The surface this nanobody covers is a helical stretch, a loop and the neighbouring strands of Rpo11, a subunit of DNA-directed RNA polymerase from a Thermoplasmatota archaeon. Every structure and outcome here comes from computer prediction, and none was measured in an experiment.

Target sequence: MESNVLTNTSKQLELEVIDEDETLLNPLIQVLLTYDDVDYASVITKHPSAPSRILYLRLISGAKAKPTDLLKKAVKQVKKETETFKKELEKAFK

Starting nanobody: QVQLVESGGGLVQAGGSLRLSCAASGITSGINIMAWYRQDPGKQRALVARIISNGRTVYDDSVKGRFTISRDNAKNTVHLQMNSLKPEDTAVYYCNAVLKNSTDWYWGQGTQVTVSS

Backbone model:
């Protein structure tokens, strides 16, 4: 996996992600959209056959957080949720 | 196919109220997020209000205290109660839905809200 920052301003982040599809990026978008400072977040596919996706994140005009910090927070939250689910599966498979 | 149908827009005098409604059909998996966006000519759509399946809401600062978003999960319907309307609220308002476990965004056709002074 490789990523390239295309845009990084106080209110917008565009991150090209190579060799990932919406399976990993969808949980991140869903979490980002629950944050108060997030205006819009989505995954863009330039070409159906291309291995890259663009993660787009835009904050509301009054946001105090940085886009990169919110993305890092979302990554940590997804990791925490995955670990919680793993623990529940381990309990169920005695 | 997923379809979103807005209603409730129109012309109203400043200080007045409107209630926007949006019904989603063709839903095969749950809807995580429903929202209202507005678009001014020549600009990107901007968030007005969002409501998540757990009931949490997000509002743009310019509408806090005046607008209330609500949803009916059984009917896949979202509403925007717009009170104390100002001429600055004039825009096309779009309903938006994001399904669970999907990156696909669904948009309605838009409904015009016009607030006269």
């Amino acid at each position: 996996m490789e990523s390239n920052v295309l845009t990084n301003t106080s209110k917008q982040l565009e991150l090209e992600v190579i060799d990932e599809d919406e399976t990993l990026l969808n949980p991140l978008i869903q979490v980002l959209l629950t944050y108060d400072d997030v205006d819009y977040a989505s995954v863009i596919t330039k070409h159906p056959s291309a291995p890259s996706r663009i993660l787009y994140l835009r904050l509301i005009s009054g946001a105090k957080a940085k886009p990169t910090d919110l993305l890092k927070k979302a990554v940590k939250q997804v990791k925490k949720e995955t670990e919680t689910f793993k623990k529940e599966l381990e309990k169920a498979f005695k | 196919q997923v379809q979103l149908v807005e209603s409730g827009g129109g012309l109203v005098q400043a200080g007045g109220s409107l209630r926007l409604s949006c019904a989603a059909s063709g839903i095969t998996s749950g809807i995580n997020i429903m929202a209202w966006y507005r678009q001014d000519p020549g600009k990107q759509r901007a968030l007005v209000a969002r409501i998540i399946s757990n009931g949490r809401t997000v509002y743009d600062d310019s509408v806090k205290g005046r607008f209330t978003i609500s949803r009916d999960n059984a009917k896949n319907t979202v509403h925007l109660q717009m009170n104390s309307l100002k001429p600055e609220d004039t825009a096309v308002y779009y309903c938006n839905a994001v399904l669970k476990n999907s990156t696909d965004w669904y948009w309605g056709q838009g409904t015009q809200v016009t607030v006269s002074s």

Residues are numbered sequentially along each chain. All mutations are in the binder, and each variant is made from, and compared with, the best design so far, called the incumbent.

The starting design has no reliable pose, so its contacts are unknown. What happens with phenylalanine in place of Asn32, in CDR1?

Prediction: Computed binding goes up, and this variant becomes the incumbent. Phe32 rests against target Gln30, where its broad ring probably helps seat the binder on the helix.

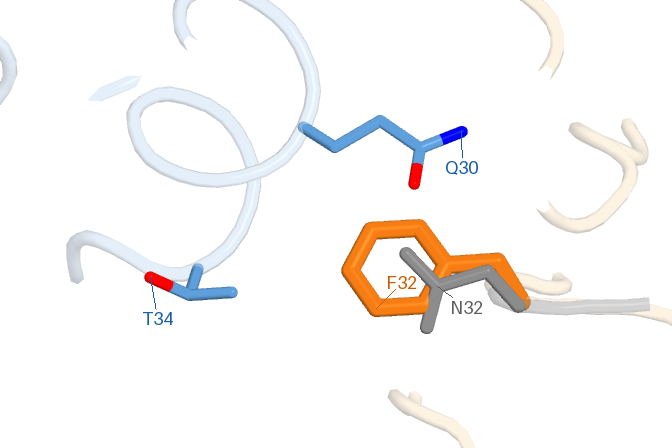
Phenylalanine in place of Asn32 near target Gln30 and Thr34, with the old side chain gray, the new one orange and target residues blue. Dashes in these pictures mark polar contacts in a single prediction; the text follows the consensus of the predictions, so the two can differ.

Phe32 touches target Gln30, while Arg56 in CDR2 hydrogen-bonds to the backbone of target Thr34 and forms a salt bridge with target Asp36. What follows from threonine in place of Phe32 and glutamine in place of Arg56?

Prediction: The variant scores far below the incumbent and has no dependable pose. Losing the ring, the positive charge or both could be responsible.

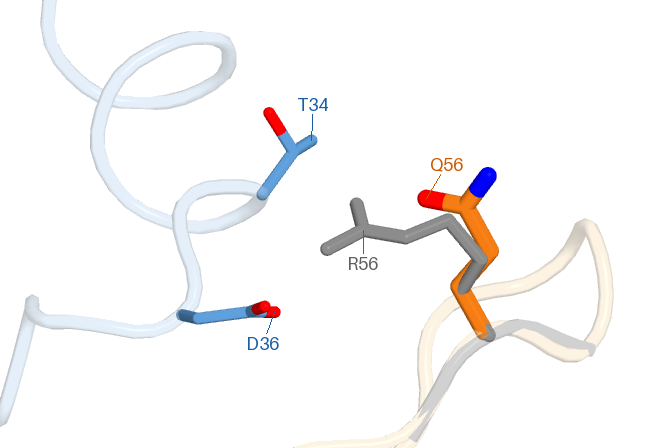
Glutamine in place of Arg56, overlaid on the earlier pose beside target Thr34 and Asp36.

How does the binder fare with leucine in place of Phe32, which meets target Gln30, and glutamate in place of Thr103, a CDR3 residue lying against target Asn26 and Ile29?

Prediction: It comes out behind, with no trustworthy pose. Glutamate may be unwelcome near the target's acidic Glu22, but its effect cannot be separated from the loss of the ring.

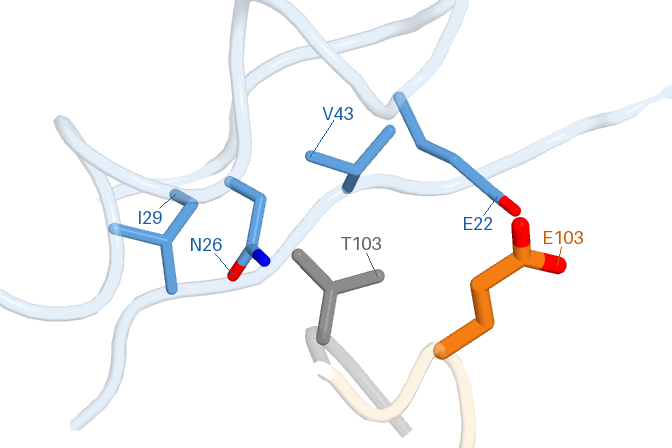
Glutamate in place of Thr103, overlaid on the earlier pose near target Glu22, Asn26, Ile29 and Val43.

Val58 in CDR2 touches target Asp36. Trp105 in CDR3 contacts target Leu33, Tyr40 and Ala41 and hydrogen-bonds to the Ala41 backbone. What about isoleucine in place of Val58 and histidine in place of Trp105?

Prediction: Computed binding rises sharply, and the new incumbent carries both mutations. Ile58 packs against target Thr34. His105 keeps the hydrogen bond and the contacts with target Leu33 and Tyr40, while binder Thr103 gains target Val43. The smaller ring may let CDR3 settle closer, though neither mutation can be credited alone.

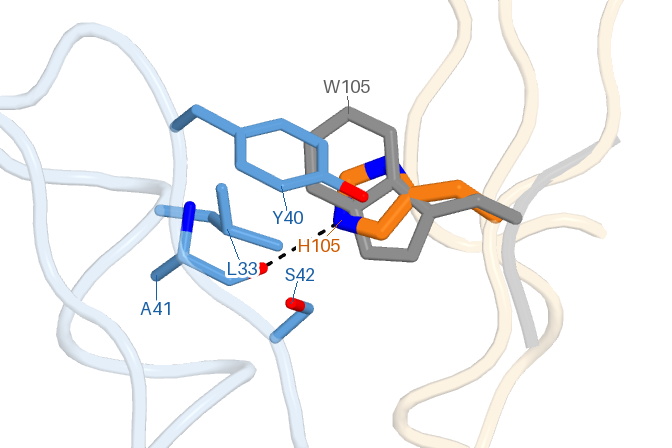
Histidine in place of Trp105 among target Leu33, Tyr40, Ala41 and Ser42.

Arg50 in CDR2 lies against target Leu33 and hydrogen-bonds to the target backbone at Leu33, Val38 and Asp39. What is the effect of methionine in place of Arg50?

Prediction: Computed binding drops steeply, and the pose becomes uncertain. Methionine is long and flexible but lacks arginine's hydrogen-bond donors, which probably anchor the binder here.

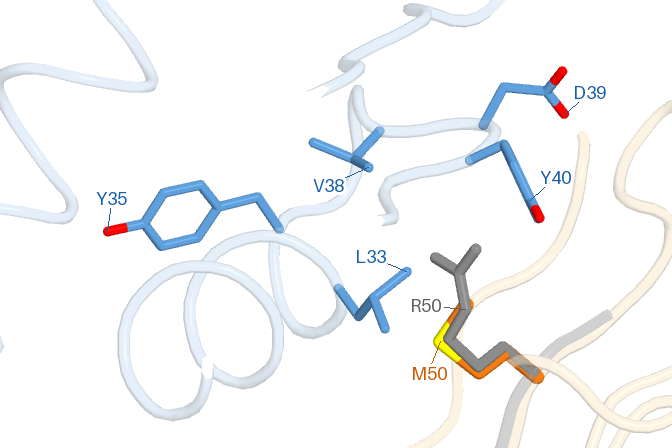
Methionine in place of Arg50, overlaid on the earlier pose near target Leu33, Val38 and Asp39.

Ile52, also in CDR2, sits against target Thr34. How does leucine in place of Ile52 compare?

Prediction: It falls far behind, with no convincing pose. The two side chains are the same size but branch at different points, so the fit seems to depend on shape as well as hydrophobicity.

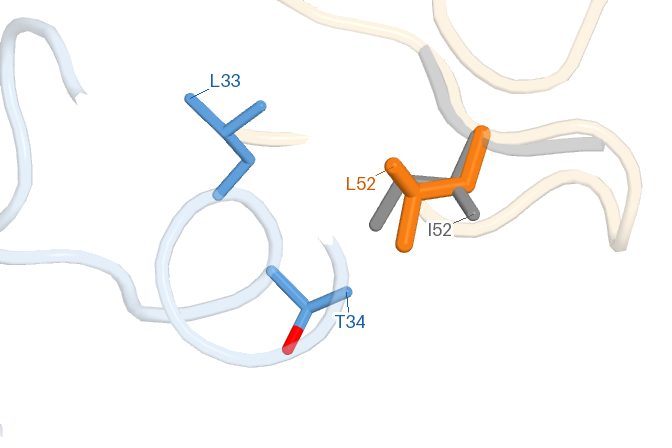
Leucine in place of Ile52, overlaid on the earlier pose beside target Leu33 and Thr34.

Arg50 bonds to the target backbone at Leu33, Val38 and Asp39, and Ile58 touches target Thr34. What comes of leucine in place of Arg50 together with valine in place of Ile58?

Prediction: The pair scores far below the incumbent and yields no reliable pose. Leucine cannot supply arginine's hydrogen bonds, which may be explanation enough; the effect of returning to valine stays unknown.

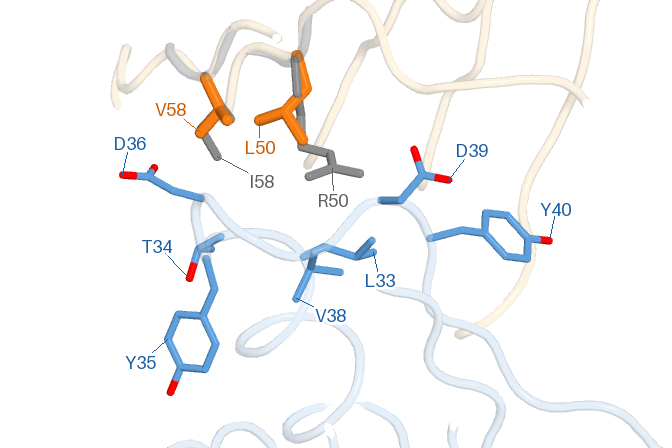
Leucine in place of Arg50 and valine in place of Ile58, overlaid on the earlier pose near target Leu33, Thr34, Asp36, Val38 and Asp39.

Ile58 meets target Thr34, and Thr103 nestles against target Asn26, Ile29 and Val43. What happens with tyrosine in place of Ile58 and serine in place of Thr103?

Prediction: Computed binding goes down a long way. The pose shifts, leaving Tyr58 without a consistent contact and Ser103 against target Glu22. Tyrosine may be too bulky, or serine may miss the packing of threonine's methyl group.

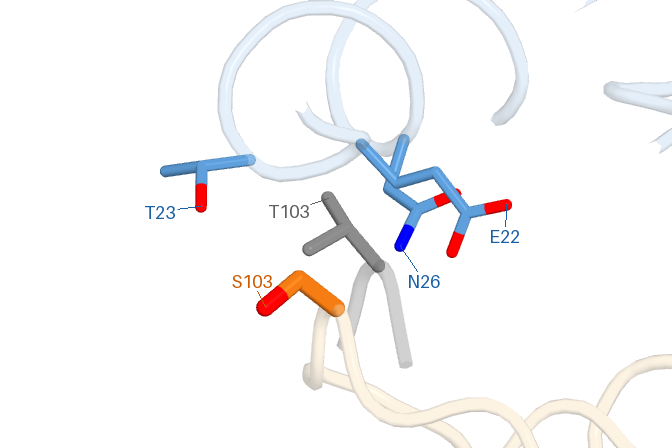
Serine in place of Thr103 near target Glu22, Thr23 and Asn26, with the old binder overlaid on the new pose.

In the incumbent, Phe32 covers target Gln30 and Thr34. What does valine in place of Phe32 do?

Prediction: The variant comes out far behind and loses any dependable pose. As a lone mutation, it supports the idea that this position needs a large ring to reach the helix.

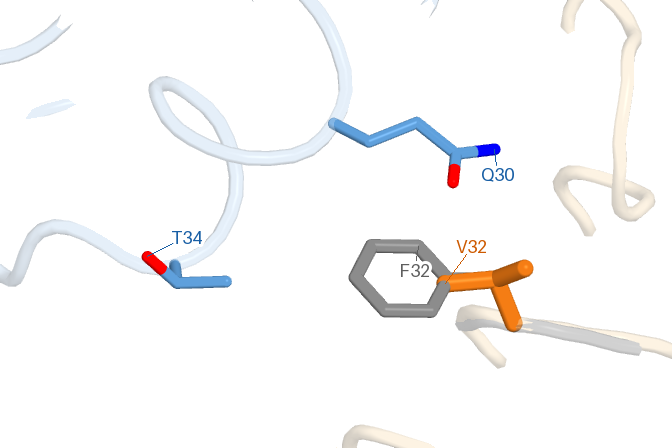
Valine in place of Phe32, overlaid on the earlier pose near target Gln30 and Thr34.

Leu99 in CDR3 hydrogen-bonds through its own backbone to target Gln30. What results from arginine in place of Leu99?

Prediction: Computed binding falls heavily, and no clear pose emerges. The contacts do not explain this, since arginine has the same backbone. Leucine may help hold the loop in shape.

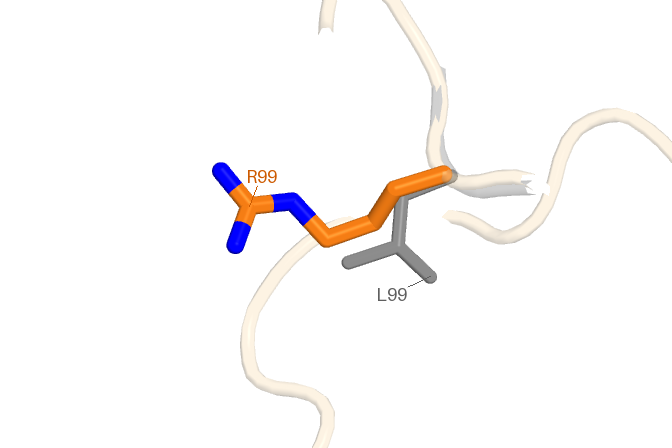
Arginine in place of Leu99, overlaid on the earlier pose, with no target residue close enough to draw.

The backbone of Asn101 in CDR3 hydrogen-bonds to target Asn26 and Gln30. How does tyrosine in place of Asn101 fare?

Prediction: It scores above the incumbent and takes its place. Tyr101 keeps only the backbone bond to target Asn26, while the binder's framework Tyr37 gains packing against target Asp39. The benefit may be indirect, as the local contacts do not account for it.

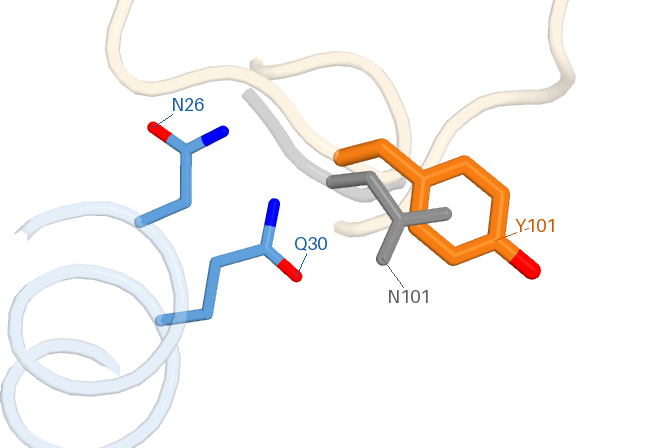
Tyrosine in place of Asn101 beside target Asn26 and Gln30.

Lys100 in CDR3 only grazes target Gln30. What about serine in place of Lys100?

Prediction: Computed binding is about unchanged, and the incumbent stays. Serine also just brushes target Gln30, and binder Phe32 picks up a contact with target Thr34. Lysine's length and charge seem to matter little here.

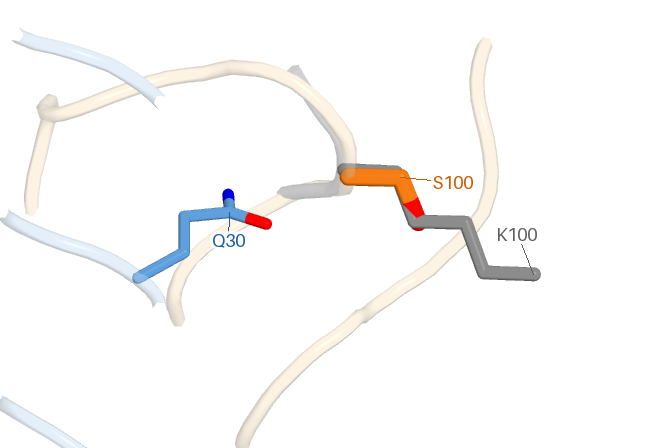
Serine in place of Lys100 near target Gln30.

With Arg50 touching target Leu33 and bonding to the target backbone at Leu33, Val38 and Asp39, what is the outcome of valine in place of Arg50?

Prediction: The variant lands far below the incumbent, its pose unresolved. Like methionine and leucine, valine has no side-chain donors, which again points to those hydrogen bonds as an anchor.

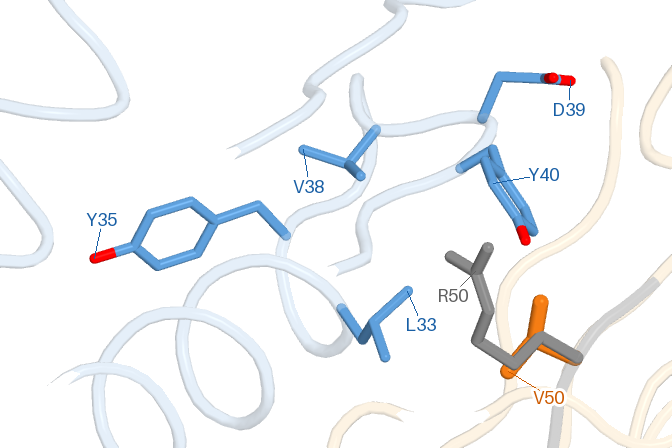
Valine in place of Arg50, overlaid on the earlier pose near target Leu33, Val38 and Asp39.

Asp104 in CDR3 sits close to target Glu22, another negative charge. What follows from leucine in place of Asp104?

Prediction: The two designs come out roughly level, so the incumbent remains. Leu104 finds no lasting contact, though binder Phe32 adds target Thr34. The repulsion may be weak, perhaps because water screens it.

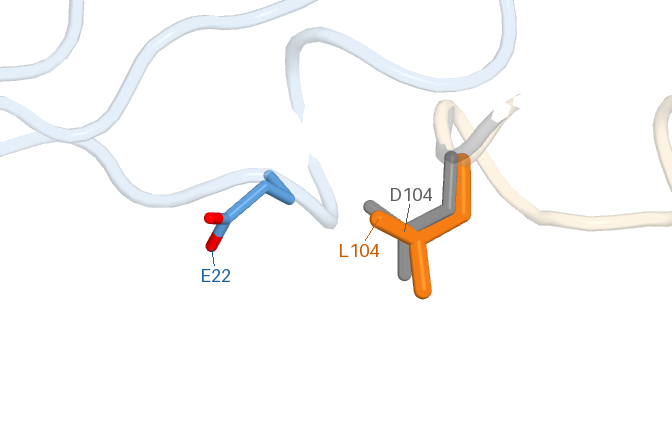
Leucine in place of Asp104 near target Glu22.

Ile52 touches target Thr34, while His105 contacts target Leu33 and Tyr40 and bonds to the backbone of target Ala41. What happens with threonine in place of Ile52 and valine in place of His105?

Prediction: Computed binding goes down sharply. Thr52 hardly reaches target Thr34, and Val105 keeps only target Tyr40. Binder Tyr101 and Ser102 lose their backbone bonds to the helix, and binder Tyr37 moves from target Asp39 to Tyr40. New contacts, from binder Phe32 to target Thr34 and binder Gln44 to target Arg58, evidently do not compensate. Either smaller side chain could be loosening the fit.

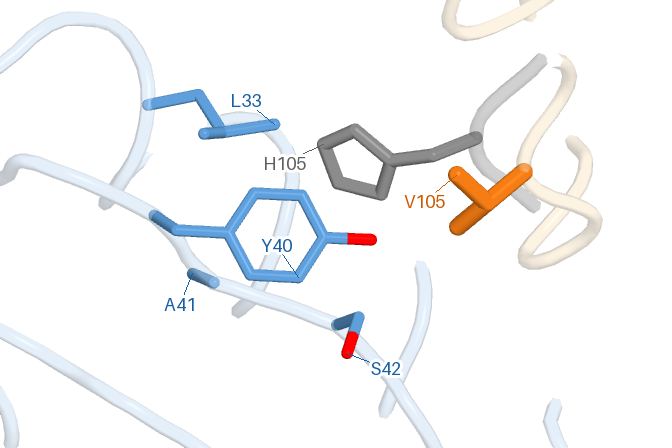
Valine in place of His105 among target Leu33, Tyr40, Ala41 and Ser42.

Thr103 lies against target Asn26, Ile29 and Val43. How does valine in place of Thr103 compare?

Prediction: It scores about even with the incumbent, which is kept. Val103 retains those contacts and adds target Glu22, while binder Tyr37 gains target Tyr40. Valine and threonine are similar in shape, suggesting that shape counts for more here than the hydroxyl.

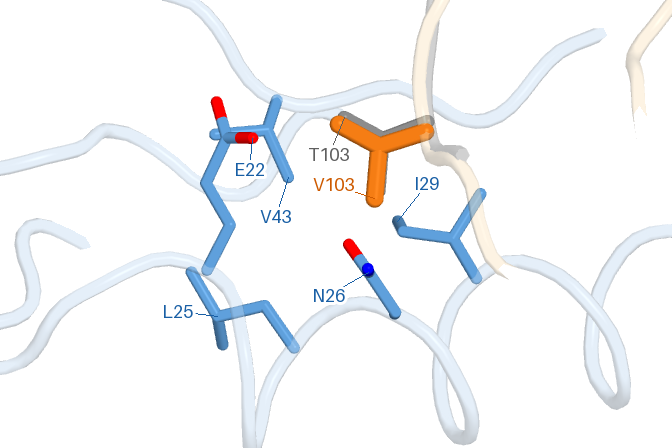
Valine in place of Thr103 among target Glu22, Leu25, Asn26, Ile29 and Val43.

Arg56 pairs with target Asp36 and bonds to the backbone of target Thr34. What is the effect of asparagine in place of Arg56?

Prediction: The variant comes out behind. Asn56 makes no stable contact, probably because it is short and uncharged. Elsewhere, binder Phe32 gains target Thr34, and binder Tyr37 trades packing on target Asp39 for Tyr40.

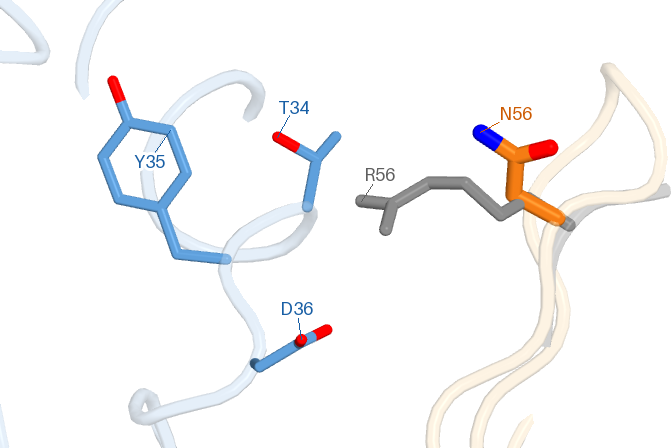
Asparagine in place of Arg56 near target Thr34, Tyr35 and Asp36.

Ser102 in CDR3 uses its backbone to hydrogen-bond to target Gln30. What does threonine in place of Ser102 do?

Prediction: Computed binding holds about steady, and the incumbent stands. The backbone bond persists, so the added methyl group appears to be tolerated without contributing.

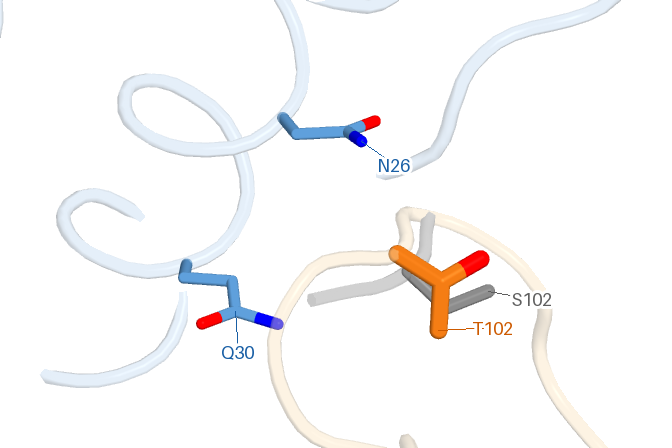
Threonine in place of Ser102 beside target Asn26 and Gln30.

The best design overall carries Phe32, Ile58, Tyr101 and His105. Its computed binding is far above that of the start, and its modelled interface is moderately confident.

Final nanobody: QVQLVESGGGLVQAGGSLRLSCAASGITSGIFIMAWYRQDPGKQRALVARIISNGRTIYDDSVKGRFTISRDNAKNTVHLQMNSLKPEDTAVYYCNAVLKYSTDHYWGQGTQVTVSS

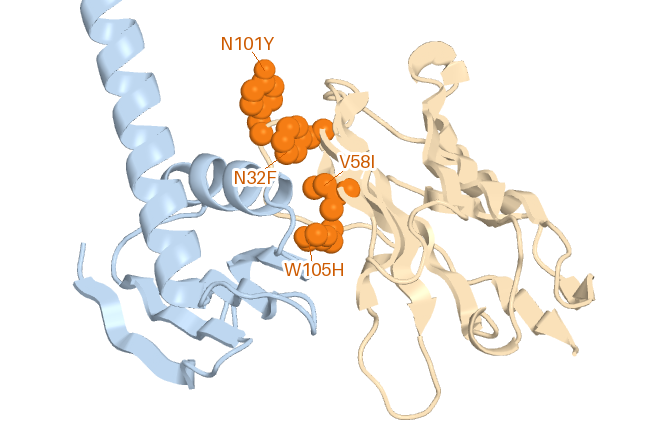
The whole final complex, with the target pale blue, the binder pale orange and the side chains that differ from the start as orange spheres.

For this target, the predictions favor arginine at binder position 50, bonding to the target backbone at Leu33, Val38 and Asp39, and arginine at 56, pairing with target Asp36. Along the helix they favor a phenylalanine ring at binder position 32 against target Gln30, and isoleucine at 52 against target Thr34. Isoleucine at 58 and histidine at 105 are favored as a pair, with the histidine bonding to the backbone of target Ala41.

In CDR3, the predictions prefer leucine at 99, tyrosine at 101 and a small branched residue, threonine or valine, at 103 against target Ile29 and Val43. This loop's backbone bonds to target Asn26 and Gln30, while binder framework residues, including Tyr37, Gln44 and Leu47, meet the target's strands. Binder positions 100, 102 and 104 tolerate the substitutions tried.

The predictions argue against hydrophobic replacements for binder Arg50, short neutral ones for Arg56, smaller side chains for Phe32, arginine at 99, and even the modest change to leucine at 52.